The target is flavin reductase (DIM6/NTAB) family NADH-FMN oxidoreductase RutF, from Actinomycetes.

Target sequence: MTTTASPRDSTTPADPTRPGGVSGPVLREFMRNWATGVAVVTSHVDGRPVGCTVNAFTSVSLRPPLLLVSLGRASRTLAAVTAEGAFAVNLLDRRQCQLADQFAAPIPNRFAGVPHRIRDGLPLLDGAMAVAVCTVTQVIGVADHALVLGAPYWCQARPGAEPAVFFGGGYRAVSPG

Starting minibinder sequence: MPYRYSSEYREIDGRLYRILIFTYPDDDSLIVVIVIFPADFDPDFFDSDDDYEDVKVFIVRVR

Predicted structure:
Amino acid sequence: MTTTASPRDSTTPADPTRPGGVSGPVLREFMRNWATGVAVVTSHVDGRPVGCTVNAFTSVSLRPPLLLVSLGRASRTLAAVTAEGAFAVNLLDRRQCQLADQFAAPIPNRFAGVPHRIRDGLPLLDGAMAVAVCTVTQVIGVADHALVLGAPYWCQARPGAEPAVFFGGGYRAVSPG
Amino acid sequence: MPYRYSSEYREIDGRLYRILIFTYPDDDSLIVVIVIFPADFDPDFFDSDDDYEDVKVFIVRVR
Repeated sequence: MTTTASPRDSTTPADPTRPGGVSGPVLREFMRNWATGVAVVTSHVDGRPVGCTVNAFTSVSLRPPLLLVSLGRASRTLAAVTAEGAFAVNLLDRRQCQLADQFAAPIPNRFAGVPHRIRDGLPLLDGAMAVAVCTVTQVIGVADHALVLGAPYWCQARPGAEPAVFFGGGYRAVSPG
Repeated sequence: MPYRYSSEYREIDGRLYRILIFTYPDDDSLIVVIVIFPADFDPDFFDSDDDYEDVKVFIVRVR
């Protein structure tokens, strides 16, 4: 679509969409240039562990301490996080790229063969570089996602651990085994 | 508990797919889970109760 409009007073809220905005595929290609860590958000449904891989994770504030994750609107993990009011963020170690793929894959049991321990009903993944356990403070629906704000009440990190990194649209083993 | 994992890309009918293979031990057997999905698929959508039509999952027990 060709926009003919010069920049007009687009700072006003009268036009909630802008002609000529980038498509989702264009944004995805842009985001491939943004290197991130990799996290698995975990929670539970009546003691049954759930979780999904995210890289849409950031700190929001130190005073008070707040974290944010973005989860798909139809996500089972989002549903569990919302119902439980609690979740863990598991920052993955460089040796856990296959775990990142497992928690991103559409399989029935993402926890199959996954060593973990339970804290306050929440699965904490063994070998993670760092873990934060959070109370949900707010869930904000935005387009096809929800932004989940969490207040961490317990954190642990392994000294000397190195992160899994997501860049260029993926993370994978350097040498196929 | 060790498991094996592999990932590869494959073009099918002009579209690029990703193929993930997870292998788990189960007593005297192996459970092999094969996941096939478009390589341009956004992983944030994998965590849904609804199945995506472009995603296939096969689970095979091997003795």

All structures and changes in binding described here are predicted, not measured.

## Round 1

In the Met1Asn + Tyr9Phe variant, the binder's predicted hold on the target is essentially unchanged. Binder Met1 rests against target Pro115, whereas asparagine only grazes target Gly113, and position 9 makes no steady contact either way. The terminal contact appears dispensable, and the starting design is retained.

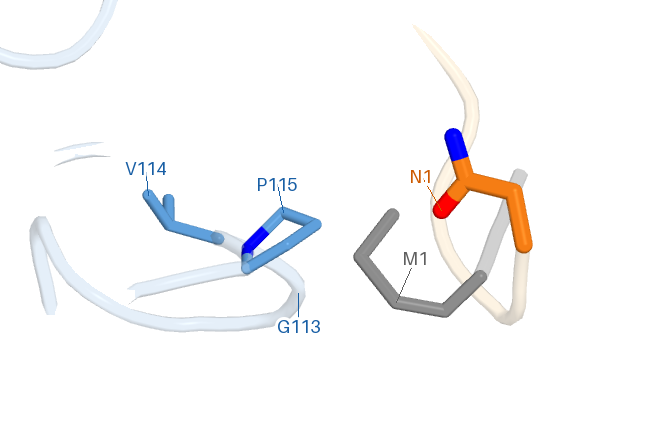
Met1Asn near target Gly113, Val114 and Pro115, with the old side chain gray, the new one orange and target residues blue. These views use one predicted model apiece and draw its polar contacts as dashes; the text goes by what most predictions agree on, which may be fewer bonds.

## Round 2

The predicted effect of Phe22Glu + Phe45Lys on binding is unfavorable. Binder Phe22, on the second strand, lies against target Gln102 and Ala105, while binder Phe45 has no steady partner. The variant cannot be placed reliably, but a charge replacing a packed ring is a plausible cause.

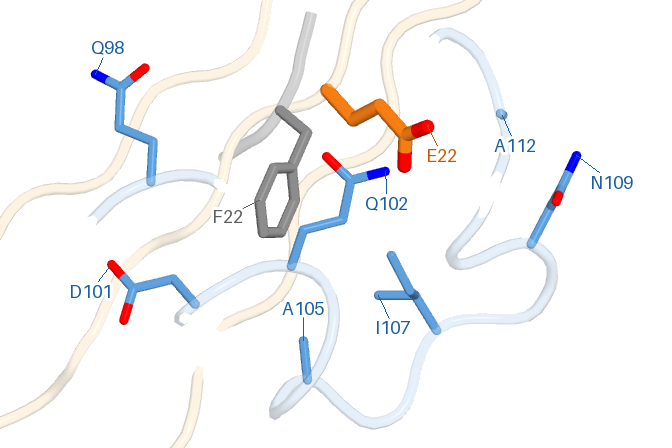
Phe22Glu with target Asp101, Gln102, Ala105 and Ile107.

## Round 3

Modelled engagement of the target by the Pro2Leu + Phe46Asp variant strengthens, and both swaps are kept. Binder Leu2 gains contact with target Gln98. The pose shifts, and binder loop position 46 leaves target Pro106 and Arg110 for a salt bridge with Arg28. Binder Asp44 also gains hydrogen bonds to the target backbone at Asn55 and Ala56, so the benefit may extend beyond the new charge pair.

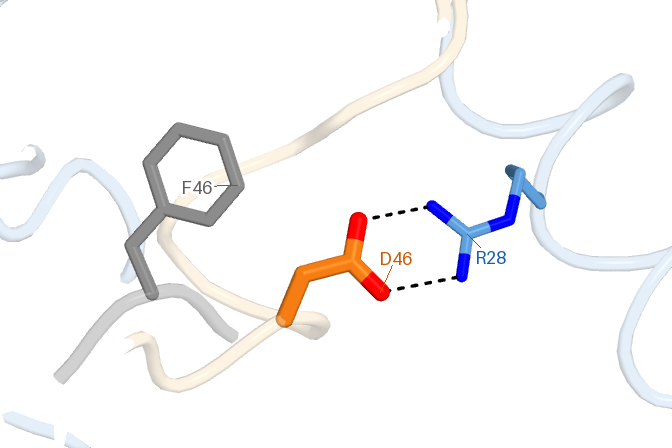
Phe46Asp with target Arg28, the old binder laid onto the new pose.

## Round 4

Asp49Lys + Val57Ala brings a large loss of predicted affinity relative to the best design so far. Binder Asp49 forms salt bridges with target Arg76 and Arg110, and binder Val57, on the fourth strand, meets target Pro106. No reliable pose emerges. Lysine would probably repel both arginines, although the smaller alanine may also cost packing.

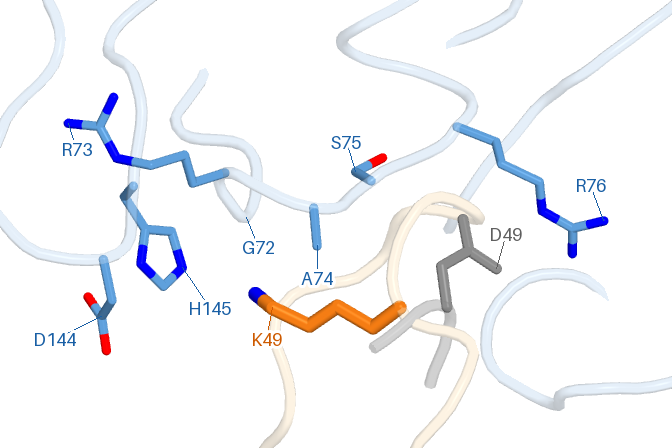
Asp49Lys laid onto the earlier pose, near target Ala74, Ser75 and Arg76.

## Round 5

What Arg18Trp + Asp49Pro does is sharply reduce predicted binding. The swaps remove the binder charges that pair with target Asp101 (from position 18) and target Arg76 and Arg110 (from position 49). The variant's placement is uncertain, but neither replacement can form a salt bridge, and proline may also distort the loop.

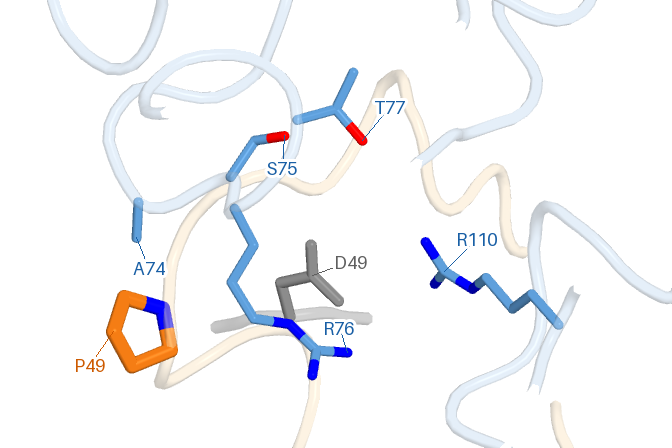
Asp49Pro laid onto the earlier pose, near target Arg76, Thr77 and Arg110.

## Round 6

With Tyr24Phe + Asp40Glu, the binder's computed hold is weaker. Beforehand, binder Tyr24 only brushes target Asn109, while binder Asp40 lies against target Arg28 and hydrogen-bonds to it through its own backbone. Both swaps are conservative, yet the variant has no dependable pose, and these contacts do not explain why.

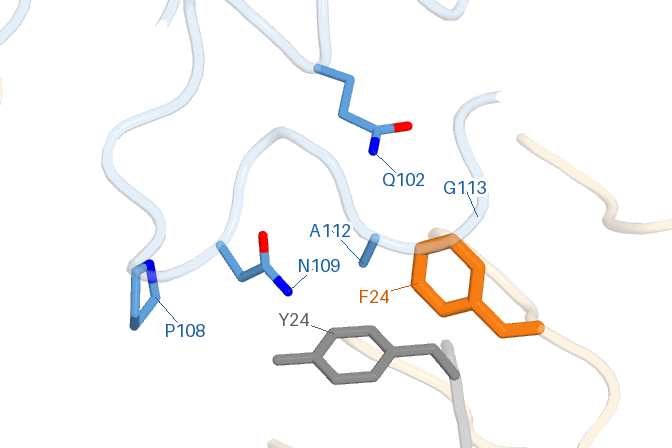
Tyr24Phe with target Gln102, Asn109 and Ala112.

## Round 7

Phe22Ala + Asp49Pro has a strongly unfavorable effect on predicted binding. Alanine removes a ring that contacts target Asp101, Gln102, Ala105 and Ile107, and proline again removes the partner of target Arg76 and Arg110. The complex is not modelled with confidence, and either loss could be responsible.

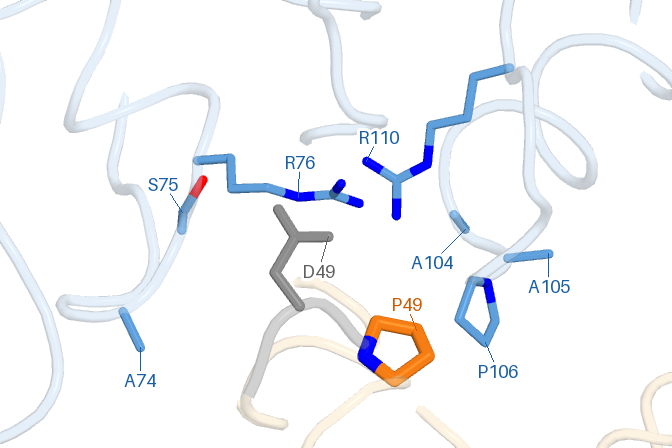
Asp49Pro laid onto the earlier pose, with target Arg76, Pro106 and Arg110.

## Round 8

Predicted engagement by the Asp44Arg + Ser48Leu variant intensifies, and it becomes the best design so far. Binder Asp44 hydrogen-bonds to the target backbone at Asn55 and Ala56; the longer arginine reaches the backbone of target Met31 and Trp34, and also lies against Met31. Binder Leu48 gives up serine's hydrogen bonds and rests on target Ala104 and Pro106. Arginine suits backbone carbonyls and leucine suits a nonpolar patch, so both may contribute.

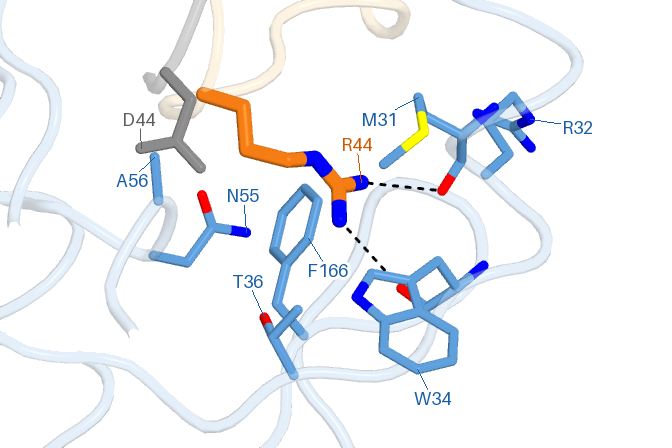
Asp44Arg with target Met31, Trp34, Asn55 and Ala56.

## Round 9

Tyr5Gly + Ser7Tyr gives a loss of predicted affinity. Binder Tyr5, on the first strand, lies across target Gln98 and Asp101 and hydrogen-bonds to the latter. Glycine keeps none of this, the new binder Tyr7 finds no steady partner, and binder Leu2 loses target Gln98. This end of the binder seems to lose its footing on the target helix.

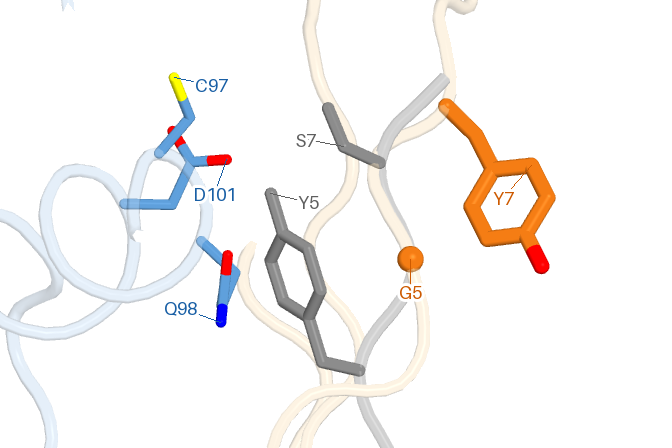
Tyr5Gly + Ser7Tyr with target Cys97, Gln98 and Asp101.

## Round 10

Tyr5Thr + Ala39Leu greatly reduces computed binding. Binder Thr5 still touches target Gln98 but loses Asp101, probably because it is too short. Binder position 39 merely exchanges a glancing contact with target Gly169 for one with Arg32. The contacts do not explain why the drop exceeds that of the glycine variant.

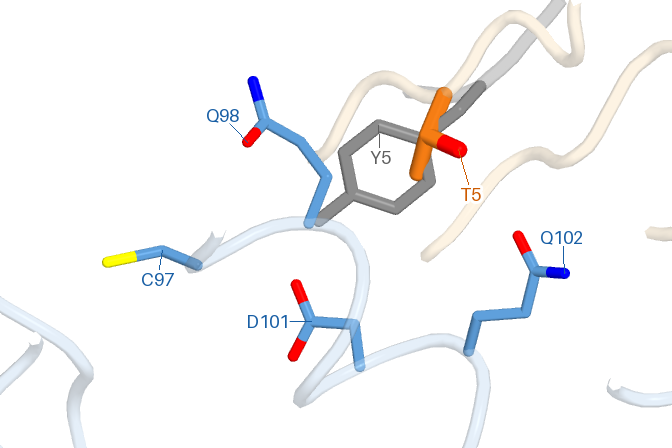
Tyr5Thr with target Gln98, Asp101 and Gln102.

## Round 11

In the Thr23Ile + Phe41Trp variant, the predicted hold is stronger, and both swaps carry forward. Binder Trp41 meets target Ala104, as phenylalanine does. Binder position 23 has no steady contact before or after, but neighboring Tyr24 gains packing and a hydrogen bond to the backbone of target Asn109. Isoleucine may help indirectly by steadying the second strand, though its effect is not isolated.

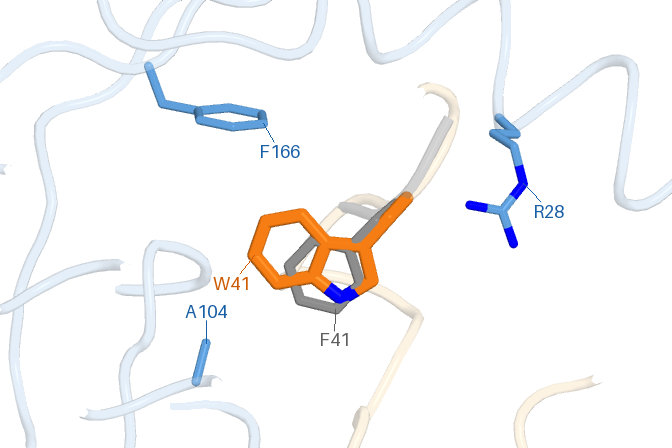
Phe41Trp with target Arg28, Ala104 and Phe166.

## Round 12

The modelled effect of Phe22Tyr + Asp50Trp on binding is highly unfavorable. Binder Tyr22 adds a hydrogen bond to the backbone of target Asp101, and binder position 50 goes from skimming target Ala74 to resting on Pro106. However, binder Tyr24 loses target Asn109 and binder Val33 loses target Ile107. The added bulk may disturb more useful contacts than it creates.

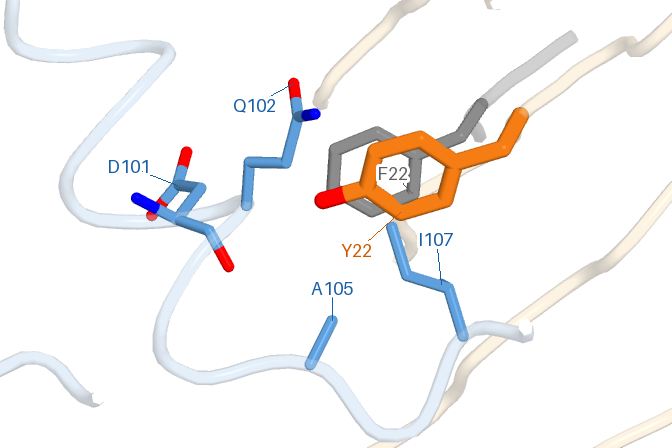
Phe22Tyr with target Asp101, Gln102, Ala105 and Ile107.

## Round 13

Computed engagement by the Pro43Ala + Phe45Met + Asp47Gln variant falls steeply. Binder Pro43 contacts target Phe166, binder Phe45 contacts target Leu27 and Met31, and binder Asp47 grazes target Ser75. None of the replacements holds a steady contact, and binder Asp40 and Trp41 lose contacts too, suggesting that nonpolar packing helps seat this loop.

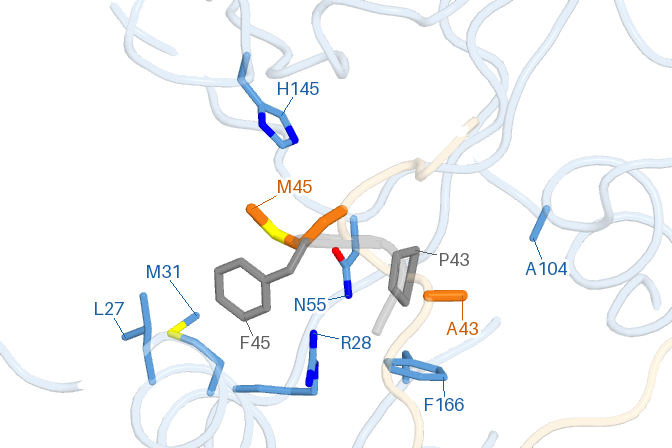
Pro43Ala + Phe45Met with target Leu27, Met31 and Phe166.

## Round 14

Phe45Tyr + Asp50Glu + Asp51Pro yields a gain in predicted affinity and becomes the best design so far. Binder Tyr45 keeps target Met31 and trades Leu27 for Arg28, which may suit its more polar ring. Binder position 50 still only skims target Ala74, and Pro51, like the aspartate it replaces, has no steady contact but may stiffen the loop. Binder Arg44 loses target Trp34 and Ala56, so contacts alone do not account for the gain.

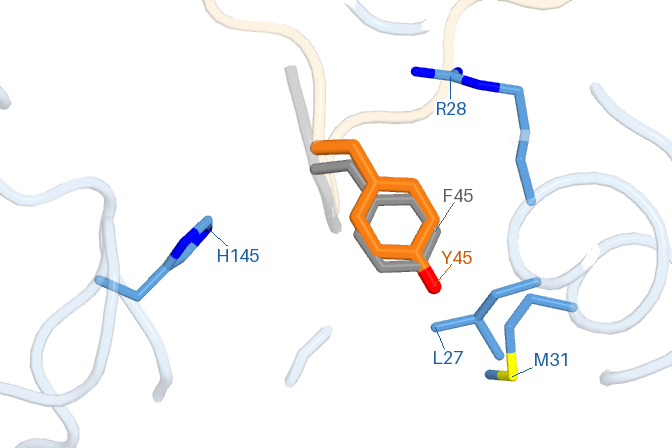
Phe45Tyr with target Leu27, Arg28 and Met31.

## Round 15

What Leu48Gly + Glu50Asp + Pro51Glu does is cut predicted binding severely. Binder Gly48 replaces light contact with target Ala104 and Pro106 by a backbone hydrogen bond to Ala104, while positions 50 and 51 remain peripheral. Farther away, binder Phe22 loses target Ile107 and binder Tyr24 loses target Asn109. Adding glycine and removing proline may loosen the loop enough to unsettle the strands.

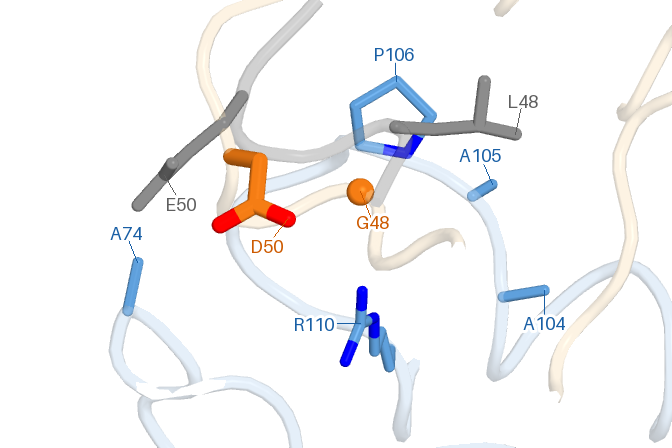
Leu48Gly + Glu50Asp with target Ala74, Ala104 and Pro106.

## Round 16

With Tyr5Ser + Pro43Leu + Tyr52His, the binder's modelled hold is much weaker. Binder Ser5 loses target Asp101 and scarcely reaches Gln98. Binder Leu43 keeps target Asn55 and Phe166 and adds Thr53, while position 52 has no steady contact either way. Removing Tyr5 is a plausible cause, although binder Tyr24 also loses target Asn109.

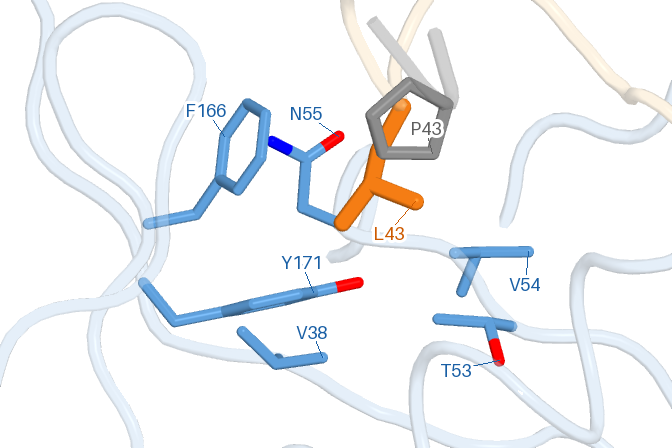
Pro43Leu with target Thr53, Asn55 and Phe166.

## Round 17

Arg44Gln + Tyr45Gln + Phe58His has a very unfavorable effect on predicted binding. The binder adopts a different pose, with position 44 leaving target Met31, Asn55 and His145 for Cys52, Ser70, Leu71 and Gly72. Binder Gln45 loses target Arg28 and Met31, and position 58 remains without a steady partner. The arginine and tyrosine together probably help hold the loop against target Met31.

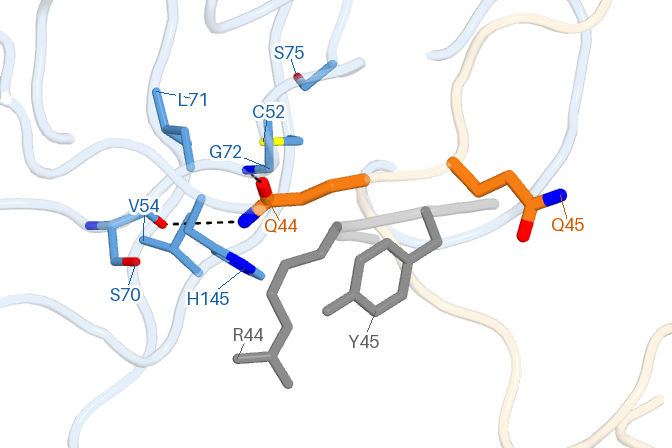
Arg44Gln + Tyr45Gln with target Cys52, Ser70, Leu71 and Gly72, the old binder laid onto the new pose.

## What the target wants from a binder

The best design overall comes from round 14, with a confidently modelled interface and far better predicted binding than the start. It carries Pro2Leu + Thr23Ile + Phe41Trp + Asp44Arg + Phe45Tyr + Phe46Asp + Ser48Leu + Asp50Glu + Asp51Pro.

Final sequence: MLYRYSSEYREIDGRLYRILIFIYPDDDSLIVVIVIFPADWDPRYDDLDEPYEDVKVFIVRVR

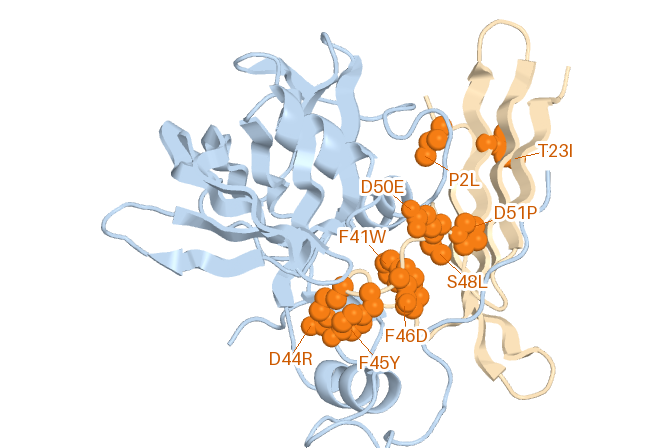
The final complex, with the target pale blue, the binder pale orange and side chains that differ from the start as orange spheres.

Because swaps always come in groups, the preferences at single positions are inferences. On the binder's strands, the predictions favor Tyr5 and Arg18 as polar partners for target Asp101, phenylalanine at 22 against target Ala105 and Ile107, and Tyr24 reaching the backbone of target Asn109. Binder valines and isoleucines cover the nonpolar target stretch from Pro106 to Pro108.

In the binder's long loop, they favor Trp41 and Pro43 against target Phe166, and arginine at 44 followed by an aromatic ring at 45 against target Met31. They also favor acids facing the target's arginines, with binder Asp46 paired to Arg28 and binder Asp49 to Arg76 and Arg110.

The predictions disfavor binders that shrink Tyr5, replace Phe22, lose the ring at 45 or the acid at 49, or combine glycine at 48 with removal of Pro51. An added hydrogen bond appears not to compensate when the strands lose contact with target Ile107 and Asn109.